The target is a DUF4325 domain-containing protein from an Oxalobacteraceae bacterium; the sequence shown may be one domain of it.

Target sequence: MKPSLRTPNEIGIRFLGSRDRARELRHQVEKMLAESGEVTLDFSDIQVGQSFVDELVGVLLLVRGPGVLEQLIFKSCAPNVRAAIEFVVADRYDEYVRTRAH

Starting binder, a 94-residue minibinder: MEREEEIRRELEELRRRREAAAERAIEEIRRARSLEEAADLFEEMAYRLRMSAMAFEMEAGGGVPQHLKEALERVVRELEERLEAALEEVRRRQ

This is the structural model for those sequences.
Amino acid sequence: MKPSLRTPNEIGIRFLGSRDRARELRHQVEKMLAESGEVTLDFSDIQVGQSFVDELVGVLLLVRGPGVLEQLIFKSCAPNVRAAIEFVVADRYDEYVRTRAH
Amino acid sequence: MEREEEIRRELEELRRRREAAAERAIEEIRRARSLEEAADLFEEMAYRLRMSAMAFEMEAGGGVPQHLKEALERVVRELEERLEAALEEVRRRQ
């Protein structure tokens, strides 16, 4: 079945999220990345917190490495969401490097 | 060196991918029905360019020679300028 998709790899992020919901979404993103080279994360609902962004994006970076950032398109990000992404990416990259140095 | 040549090769591939994406974004900006829509498209692609540059340096583990870091900055700046030109075209139609 060929999707007629406007954004076949897009996941809408609607509600402020717990880590539990971010983890569920992250697993979906991981499946989509296995099927496609890129996934669009749509942040139209700006009630996401830093912990949600960390579980969704930060853990992806930690597990797959910083190259995953090339595969993510961040759509509809308000300034606070962009700041959270930048903070989380930096924090988890530091952890990524430390765990490889062991 | 072999490592520098590998980094240069990867930078050229990044340039090609992001240039293609920027050209598509430029067309979408030009077709935008409002300045607000055009600005949103501009911000999305500009952010994508910045994330690509960050990912590239992270993937290289901090060992990117300075002249290649400068080349990467030039690629981003050049594409951002093209996006800005497209946004300005929309603003002038208002």

The structures and the changes in binding described here were all computed by a model; none was measured in an experiment.

## Round 1: positions 17 and 59

Two replacements were made together in the binder: arginine 17 to leucine on helix 1, and glutamate 59 to alanine on helix 2. The double variant was far inferior to the starting design by the score, so the start remained the reference.

In the reference, the binder's Arg17 formed a salt bridge with the target's Glu70. Glu59 lay against Pro66 and Gly67 of the target, and its side chain hydrogen-bonded to the backbone of Gly67. The model gave no trustworthy placement for the variant, so its new contacts cannot be read. Leucine cannot pair with an acid and alanine cannot make that side-chain hydrogen bond, so either loss may have contributed. The pair alone does not say which mattered more.

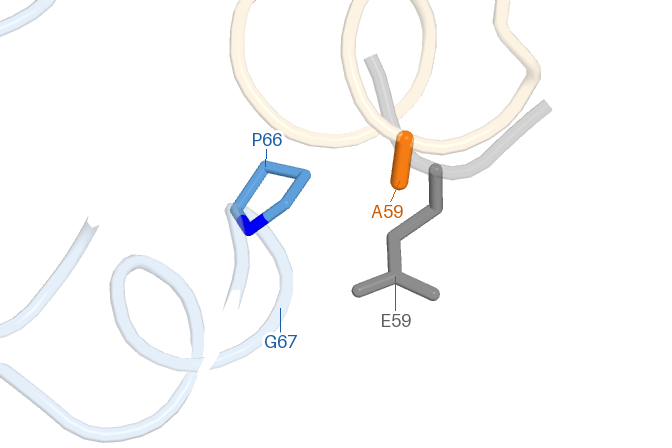
Close-up of glutamate 59 to alanine, laid onto the earlier design's pose, with the old side chain in gray, the new one in orange and the target's Pro66 and Gly67 in blue. Each close-up shows one of several predicted models, with close polar atoms joined by dashes; only those that persist from model to model count as bonds in the text.

## Round 2: position 48

Arginine 48, on helix 2 of the binder, was changed to leucine. This variant ranked far lower than the reference and was not carried forward.

Arg48 had been doing two jobs: a salt bridge with the target's Glu38, and packing against Ile73. Leucine could in principle have kept the second but not the first. No reliable pose came back to show what it did. The likely problem is that a purely greasy side chain left the polar side of this spot unanswered.

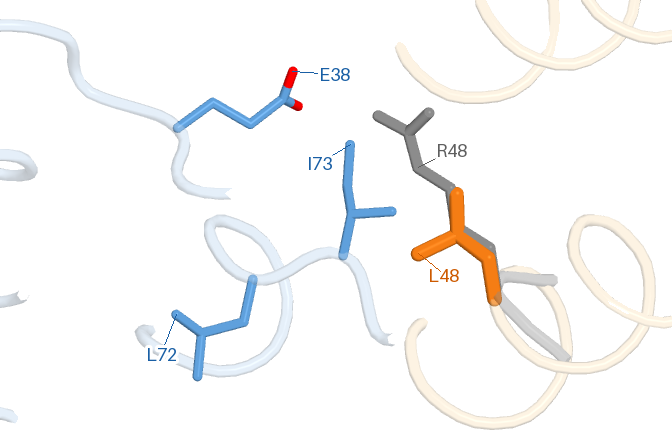
Close-up of arginine 48 to leucine, with the target's Glu38, Leu72 and Ile73.

## Round 3: position 59

Glutamate 59 on helix 2 was replaced again, this time alone and by leucine. The score put it about level with the reference, which stayed in place.

Leu59 still lay against the target's Pro66 and Gly67, as the glutamate had, but the side-chain hydrogen bond to the backbone of Gly67 was gone. Perhaps leucine's greasy contact made up for the lost bond. Whatever the balance, the glutamate was not indispensable in the model.

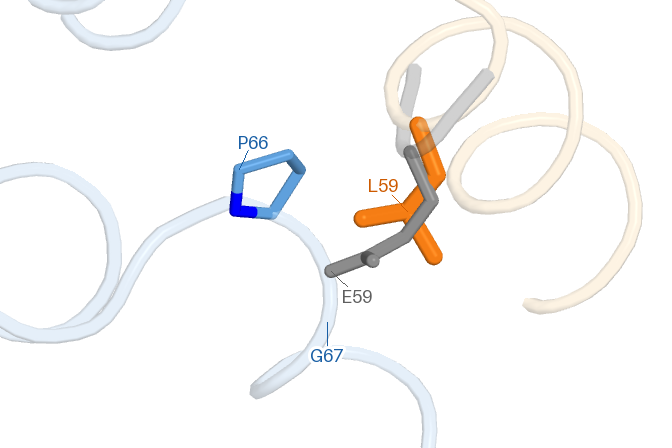
Close-up of glutamate 59 to leucine, with the target's Pro66 and Gly67.

## Round 4: position 47

Tyrosine 47, on helix 2 of the binder, became phenylalanine, a change that removes only the ring's hydroxyl group. It ranked higher than the reference and took its place.

Tyr47 had packed against the target's Phe74 and Arg82. Phe47 kept both and also reached Ile85 and Glu86. Nearby, the binder's Glu43 came to rest on Arg82 and its Arg50 formed a salt bridge with Glu86, while Met51 gave up its contact with Leu69. A plausible reading is that a ring without the polar hydroxyl sits more comfortably among Phe74 and Ile85.

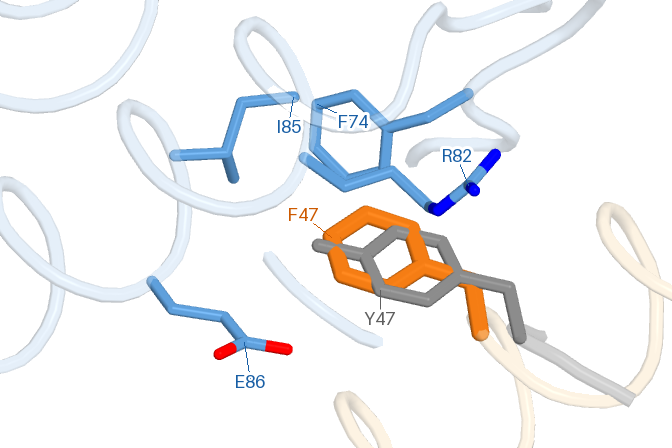
Close-up of tyrosine 47 to phenylalanine, with the target's Phe74, Arg82, Ile85 and Glu86.

## Round 5: positions 51 and 54

Two methionines on helix 2 were turned into phenylalanine together: methionine 51 and methionine 54. By the score the result was far inferior, and the reference with Phe47 was kept.

Met51 had packed on the target's Phe74, and Met54 on Val89. The variant had no dependable pose, so neither new ring can be placed. Phenylalanine is as greasy as methionine but stiffer and bulkier, and two such rings may not have fitted where flexible chains did. The blame cannot be divided between them.

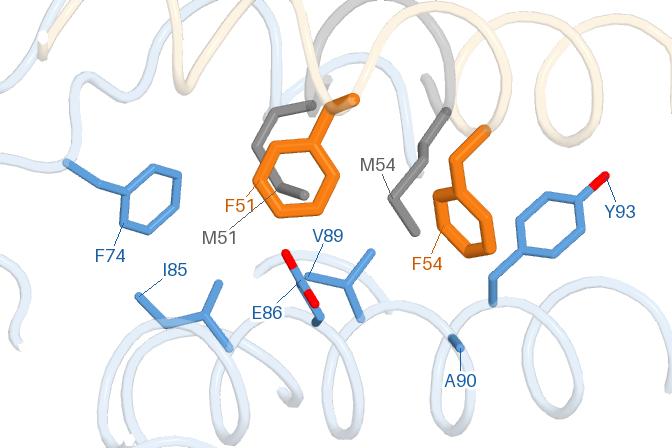
Close-up of methionine 51 and methionine 54 to phenylalanine, with the target's Phe74, Ile85, Glu86, Val89, Ala90 and Tyr93.

## Round 6: position 55

Alanine 55, a small residue on helix 2 of the binder, was enlarged to leucine. The variant fell far below the reference in rank and was dropped.

Leu55 still packed on the target's Leu69, just as Ala55 had. The difference lay around it. Met51 moved from Phe74 to Val89, Met58 gained Ala90 and Glu59 gained Tyr93, but Arg18 lost its salt bridge with Glu70 and Arg48 its packing on Ile73. The larger side chain probably shifted the binder's position, giving up contacts that the new ones did not repay.

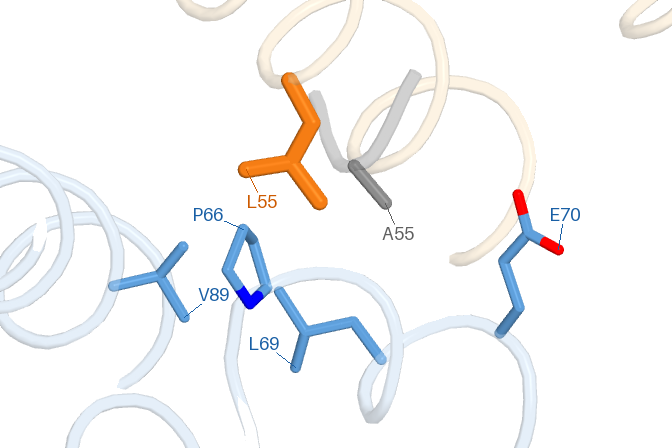
Close-up of alanine 55 to leucine, with the target's Pro66, Leu69, Glu70 and Val89.

## Round 7: position 48

Arginine 48 on helix 2 was revisited, now with histidine. The replacement proved superior to the reference by the score and became part of the new one.

The salt bridge with the target's Glu38 disappeared. In its place, the side chain of His48 hydrogen-bonded to the backbone of Glu70, while also packing on Glu70 and still on Ile73. The binder's Arg18 and Ser52 now packed on Glu70 as well, though Ser52 lost a hydrogen bond to it, Glu43 left Arg82 and Arg50 lost its salt bridge with Glu86. Histidine can be polar and pack at once, which may be what this spot calls for and what leucine could not offer.

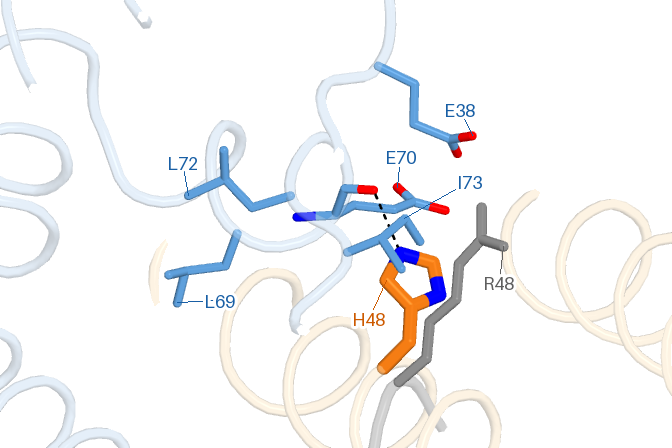
Close-up of arginine 48 to histidine, with the target's Glu38, Leu69, Glu70, Leu72 and Ile73.

## Round 8: position 33

Arginine 33, in the loop between the binder's two helices, was changed to glycine. The two designs ranked about equally, and the reference stood.

Neither the arginine nor the glycine had a steady contact with the target. That fits the flat result: a side chain that touches nothing has little to lose at the interface.

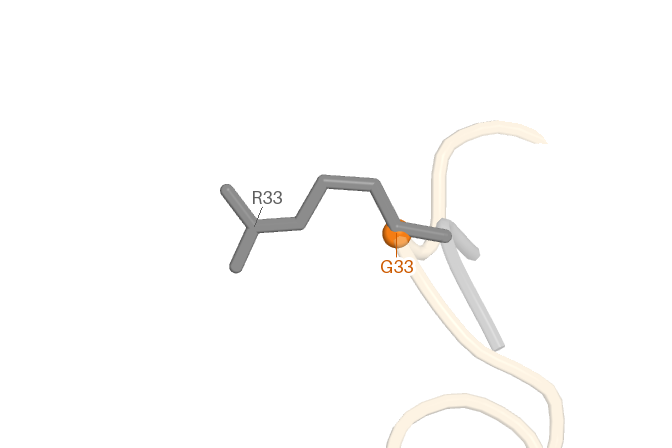
Close-up of arginine 33 to glycine, where no target residue is close enough to be drawn.

## Round 9: position 44

Glutamate 44, on helix 2 of the binder, was replaced by leucine. The model ranked it far lower, and the glutamate stayed.

Here the contacts give little help. Leu44 packed on the target's Ile73 and Lys75 exactly as Glu44 had, and the only recorded loss was Arg18's packing on Glu70. That seems too small a change to account for so large a drop, and the cause is best left open.

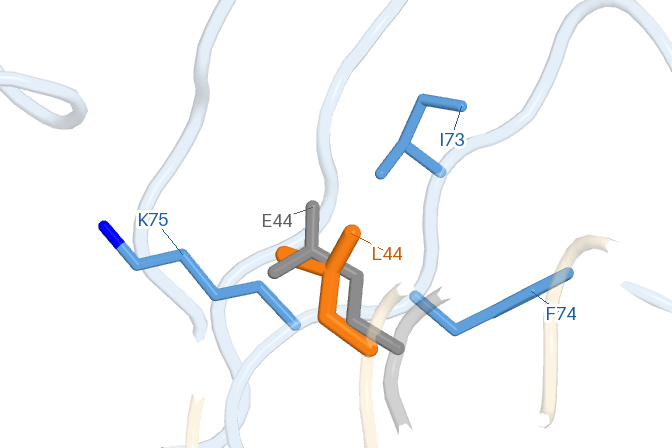
Close-up of glutamate 44 to leucine, with the target's Ile73, Phe74 and Lys75.

## Round 10: position 59

Glutamate 59 on helix 2 was shortened to aspartate, which keeps the negative charge. There was next to no difference in rank, and the reference was unchanged.

Asp59 kept the side-chain hydrogen bond to the backbone of the target's Gly67 but no longer packed on Pro66 and Gly67. This mirrors the leucine at the same position, which kept the packing and lost the bond. Either kind of contact may be enough here.

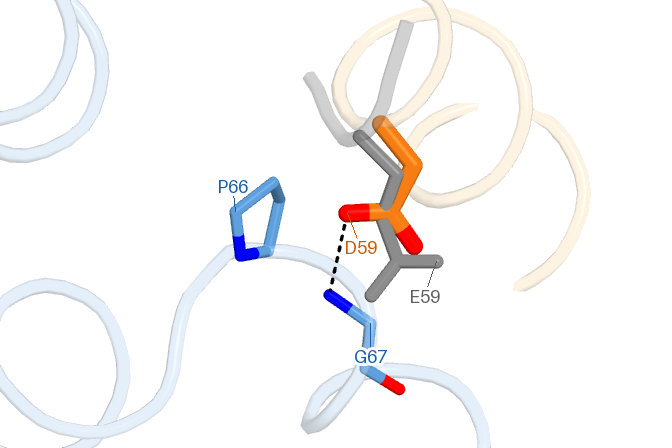
Close-up of glutamate 59 to aspartate, with the target's Pro66 and Gly67.

## Round 11: position 18

Arginine 18, on helix 1 of the binder, was changed to histidine. It was far inferior to the reference by the score and was not kept.

Arg18 had both packed on the target's Glu70 and formed a salt bridge with it. No pose for His18 was firm enough to read. Histidine is shorter than arginine and often uncharged near neutral pH, so it was probably a weaker partner for the acid.

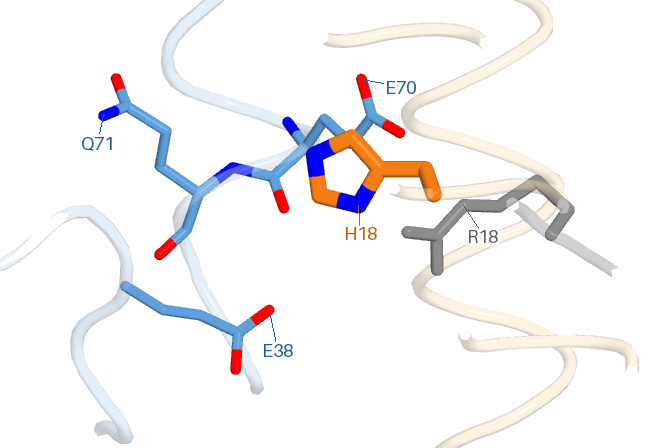
Close-up of arginine 18 to histidine, laid onto the earlier design's pose, with the target's Glu38, Glu70 and Gln71.

## Round 12: position 17

Arginine 17 on helix 1 was replaced by tyrosine, with nothing else altered. The variant ranked far below the reference, which was retained.

The salt bridge between Arg17 and the target's Glu70 was lost, and Tyr17 made only a glancing contact with Glu38. On helix 2, His48 lost its hydrogen bond to the backbone of Glu70, and Ser52 its packing there. Tyrosine carries no positive charge to offer the acid, which is the likeliest reason for the fall. It also suggests that losing Arg17 could have done much of the harm in the first round.

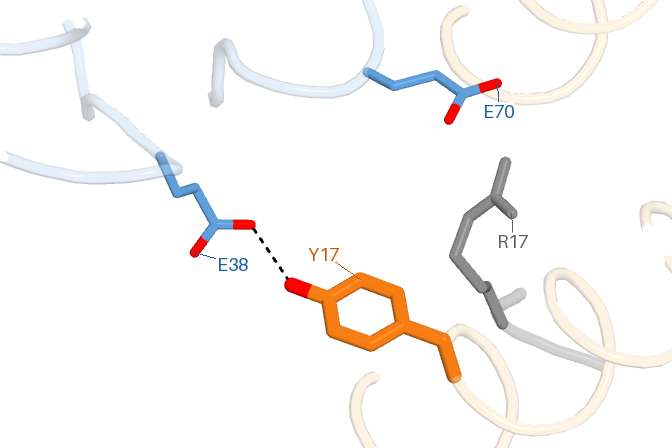
Close-up of arginine 17 to tyrosine, with the target's Glu38 and Glu70.

## Round 13: positions 43 and 51

Two helix 2 replacements were combined: glutamate 43 to glutamine, and methionine 51 to phenylalanine. Together they came out far inferior by the score, and the reference carried on.

Glu43 had only brushed the target's Arg82. Met51 had made light contact with Leu69, Phe74, Ile85, Glu86 and Val89. The variant's pose was too uncertain to show what replaced these. Glutamine gives up a negative charge near an arginine, and phenylalanine may be too stiff for a spot where methionine touched so many residues. The two effects were not separated.

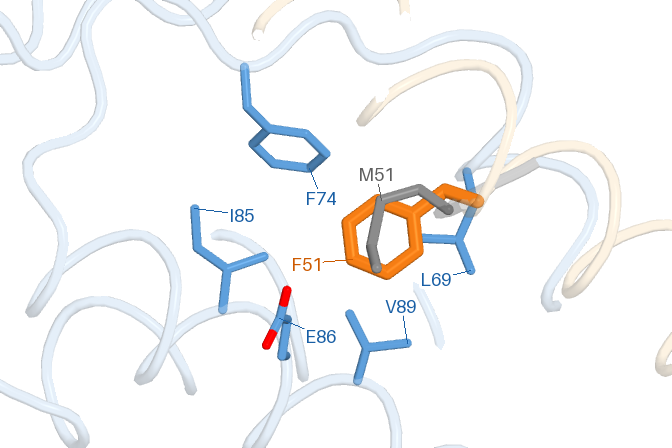
Close-up of methionine 51 to phenylalanine, with the target's Leu69, Phe74, Ile85, Glu86 and Val89.

## Round 14: position 47

Phenylalanine 47, the helix 2 residue brought in earlier, was changed to aspartate. It ranked far lower, and the phenylalanine was kept.

Phe47 had been packing on the target's Phe74, Arg82, Ile85 and Glu86. Asp47 had no pose worth interpreting. A small, negatively charged side chain cannot replace a greasy ring against Phe74 and Ile85, and it would also sit near the acidic Glu86, so a poor fit is the natural inference.

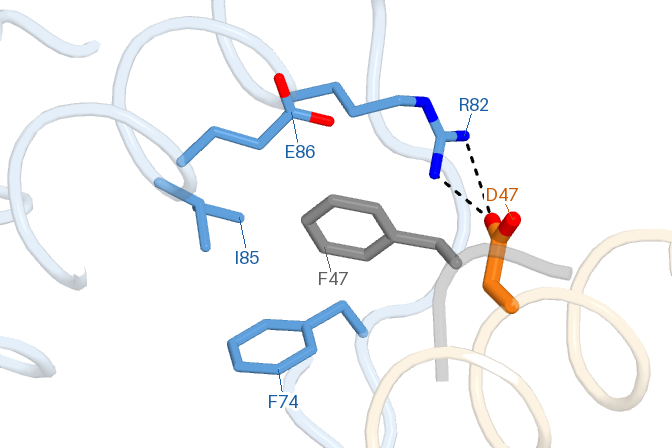
Close-up of phenylalanine 47 to aspartate, with the target's Phe74, Arg82, Ile85 and Glu86.

## Round 15: positions 52 and 59

On helix 2, serine 52 was changed to proline and glutamate 59 to glycine. The pair was far inferior to the reference by the score and went no further.

Ser52 had packed on the target's Glu70, and Glu59 had held its usual place against Pro66 and Gly67, with its side-chain bond to the Gly67 backbone. No convincing pose emerged for the variant. Proline inside a helix tends to disrupt it, which may have disturbed the whole binding surface, but the contribution of glycine 59 cannot be ruled out.

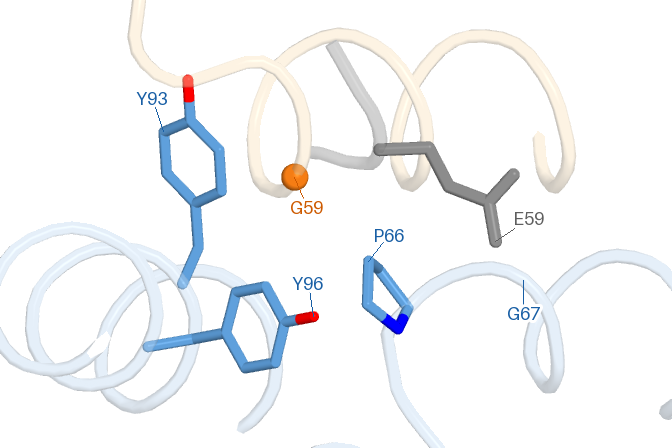
Close-up of glutamate 59 to glycine, laid onto the earlier design's pose, with the target's Pro66, Gly67, Tyr93 and Tyr96.

## Round 16: positions 44 and 55

Two more helix 2 residues changed at once: glutamate 44 to methionine, and alanine 55 to glycine. This combination was superior by the score and became the reference.

Met44 packed on the target's Ile73 and Lys75, as the glutamate had. Gly55 only grazed Pro66, Gly67 and Leu69, where Ala55 had packed on Leu69, and the binder's Met51 now packed on Leu69 instead. Removing a small side chain may have let Met51 settle there. Since neither replacement was tried alone, the gain belongs to the pair.

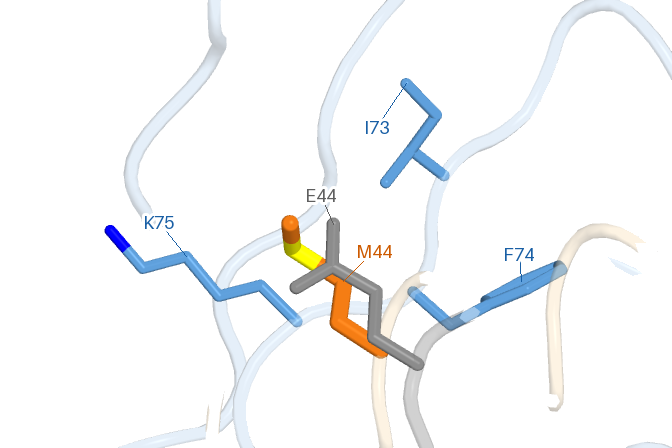
Close-up of glutamate 44 to methionine, with the target's Ile73, Phe74 and Lys75.

## Round 17: positions 47 and 55

Phenylalanine 47 was changed to methionine and glycine 55 back to alanine, both on helix 2. The double variant ranked far lower, leaving the reference as it was.

Met47 held on to the target's Phe74, Arg82 and Ile85 but lost Glu86. Ala55 packed on Pro66 and Leu69, and Met54 gained Val89. Against that, Arg18 on helix 1 lost both its packing on Glu70 and its salt bridge with it. Losing that charge pair is a reasonable explanation for part of the drop, though which replacement caused it is unknown.

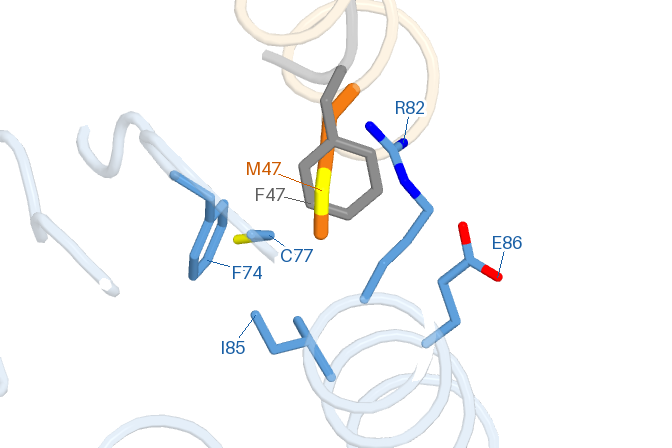
Close-up of phenylalanine 47 to methionine, with the target's Phe74, Cys77, Arg82, Ile85 and Glu86.

## Round 18: position 55

Glycine 55 on helix 2 was replaced by valine alone. By the score it was far inferior, and the reference was not displaced.

Gly55 had made only light contact with the target's Pro66, Gly67 and Leu69. The valine variant had no pose that could be trusted. As with leucine earlier, the extra bulk was probably more than this close approach could take.

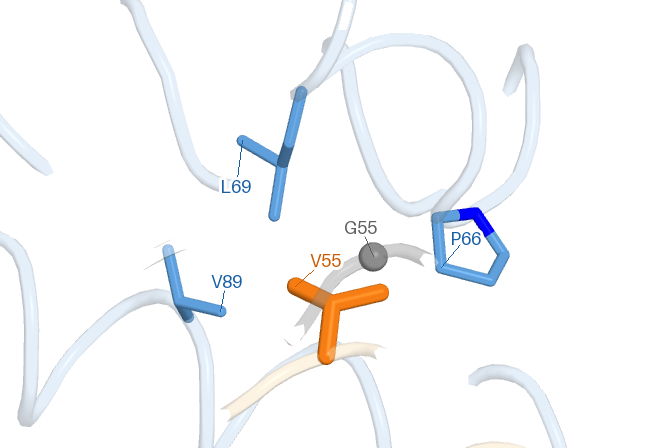
Close-up of glycine 55 to valine, with the target's Pro66, Leu69 and Val89.

## The final design

The best design overall was the one from round 16, carrying phenylalanine 47, histidine 48, methionine 44 and glycine 55. It ranked far higher than the start, with a confidently predicted interface.

Final sequence: MEREEEIRRELEELRRRREAAAERAIEEIRRARSLEEAADLFEMMAFHLRMSAMGFEMEAGGGVPQHLKEALERVVRELEERLEAALEEVRRRQ

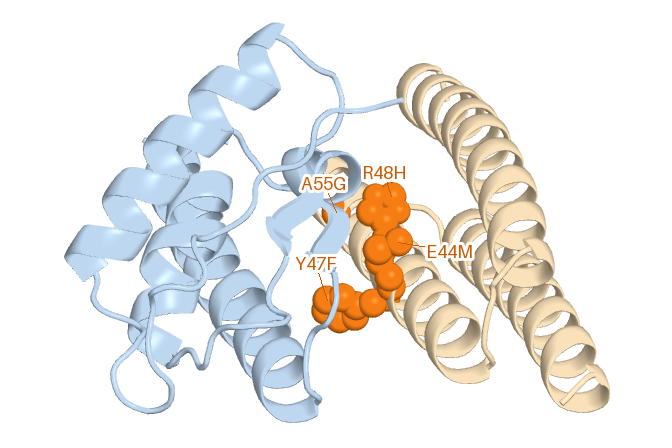
The whole final complex, with the target in pale blue, the binder in pale orange and the side chains that differ from the start as orange spheres.

## What this target wants from a binder

The predictions favor a binder that meets two kinds of surface: an acidic spot at the target's Glu38 and Glu70, and a greasy stretch running through Pro66, Leu69, Ile73, Phe74, Ile85, Val89 and Tyr93.

For the acidic spot, they favor arginine at positions 17 and 18 of helix 1. In the final model both paired with Glu70, and Arg18 also with Glu38. Tyrosine at 17 and histidine at 18 each ranked far lower on their own. Position 48 is best served by a side chain that is polar and can also pack: histidine ranked above arginine, and leucine far below it.

For the greasy stretch, phenylalanine is favored at 47, above tyrosine and far above aspartate; methionine there also did badly, but only alongside a change at 55. Methionine looks right at 51, since both variants with phenylalanine there fell far, though each carried a second replacement. Met58 packed on Pro66, Val89 and Tyr93 and hydrogen-bonded to Tyr93 through its backbone; it was never varied, so its importance is only inferred.

Position 55 should stay small. Leucine and valine each ranked far lower, while glycine came in with a successful pair. Position 44 is less clear: methionine was part of that same pair, yet leucine alone did badly. Position 59 is forgiving of leucine or aspartate, but alanine and glycine appeared only in pairs that failed. The loop at 33 seems free to vary.

What to avoid, then, is losing the arginines that face Glu70, placing a charge at 47, adding bulk at 55, and putting proline within helix 2, with the caution that the proline was tested only alongside another change.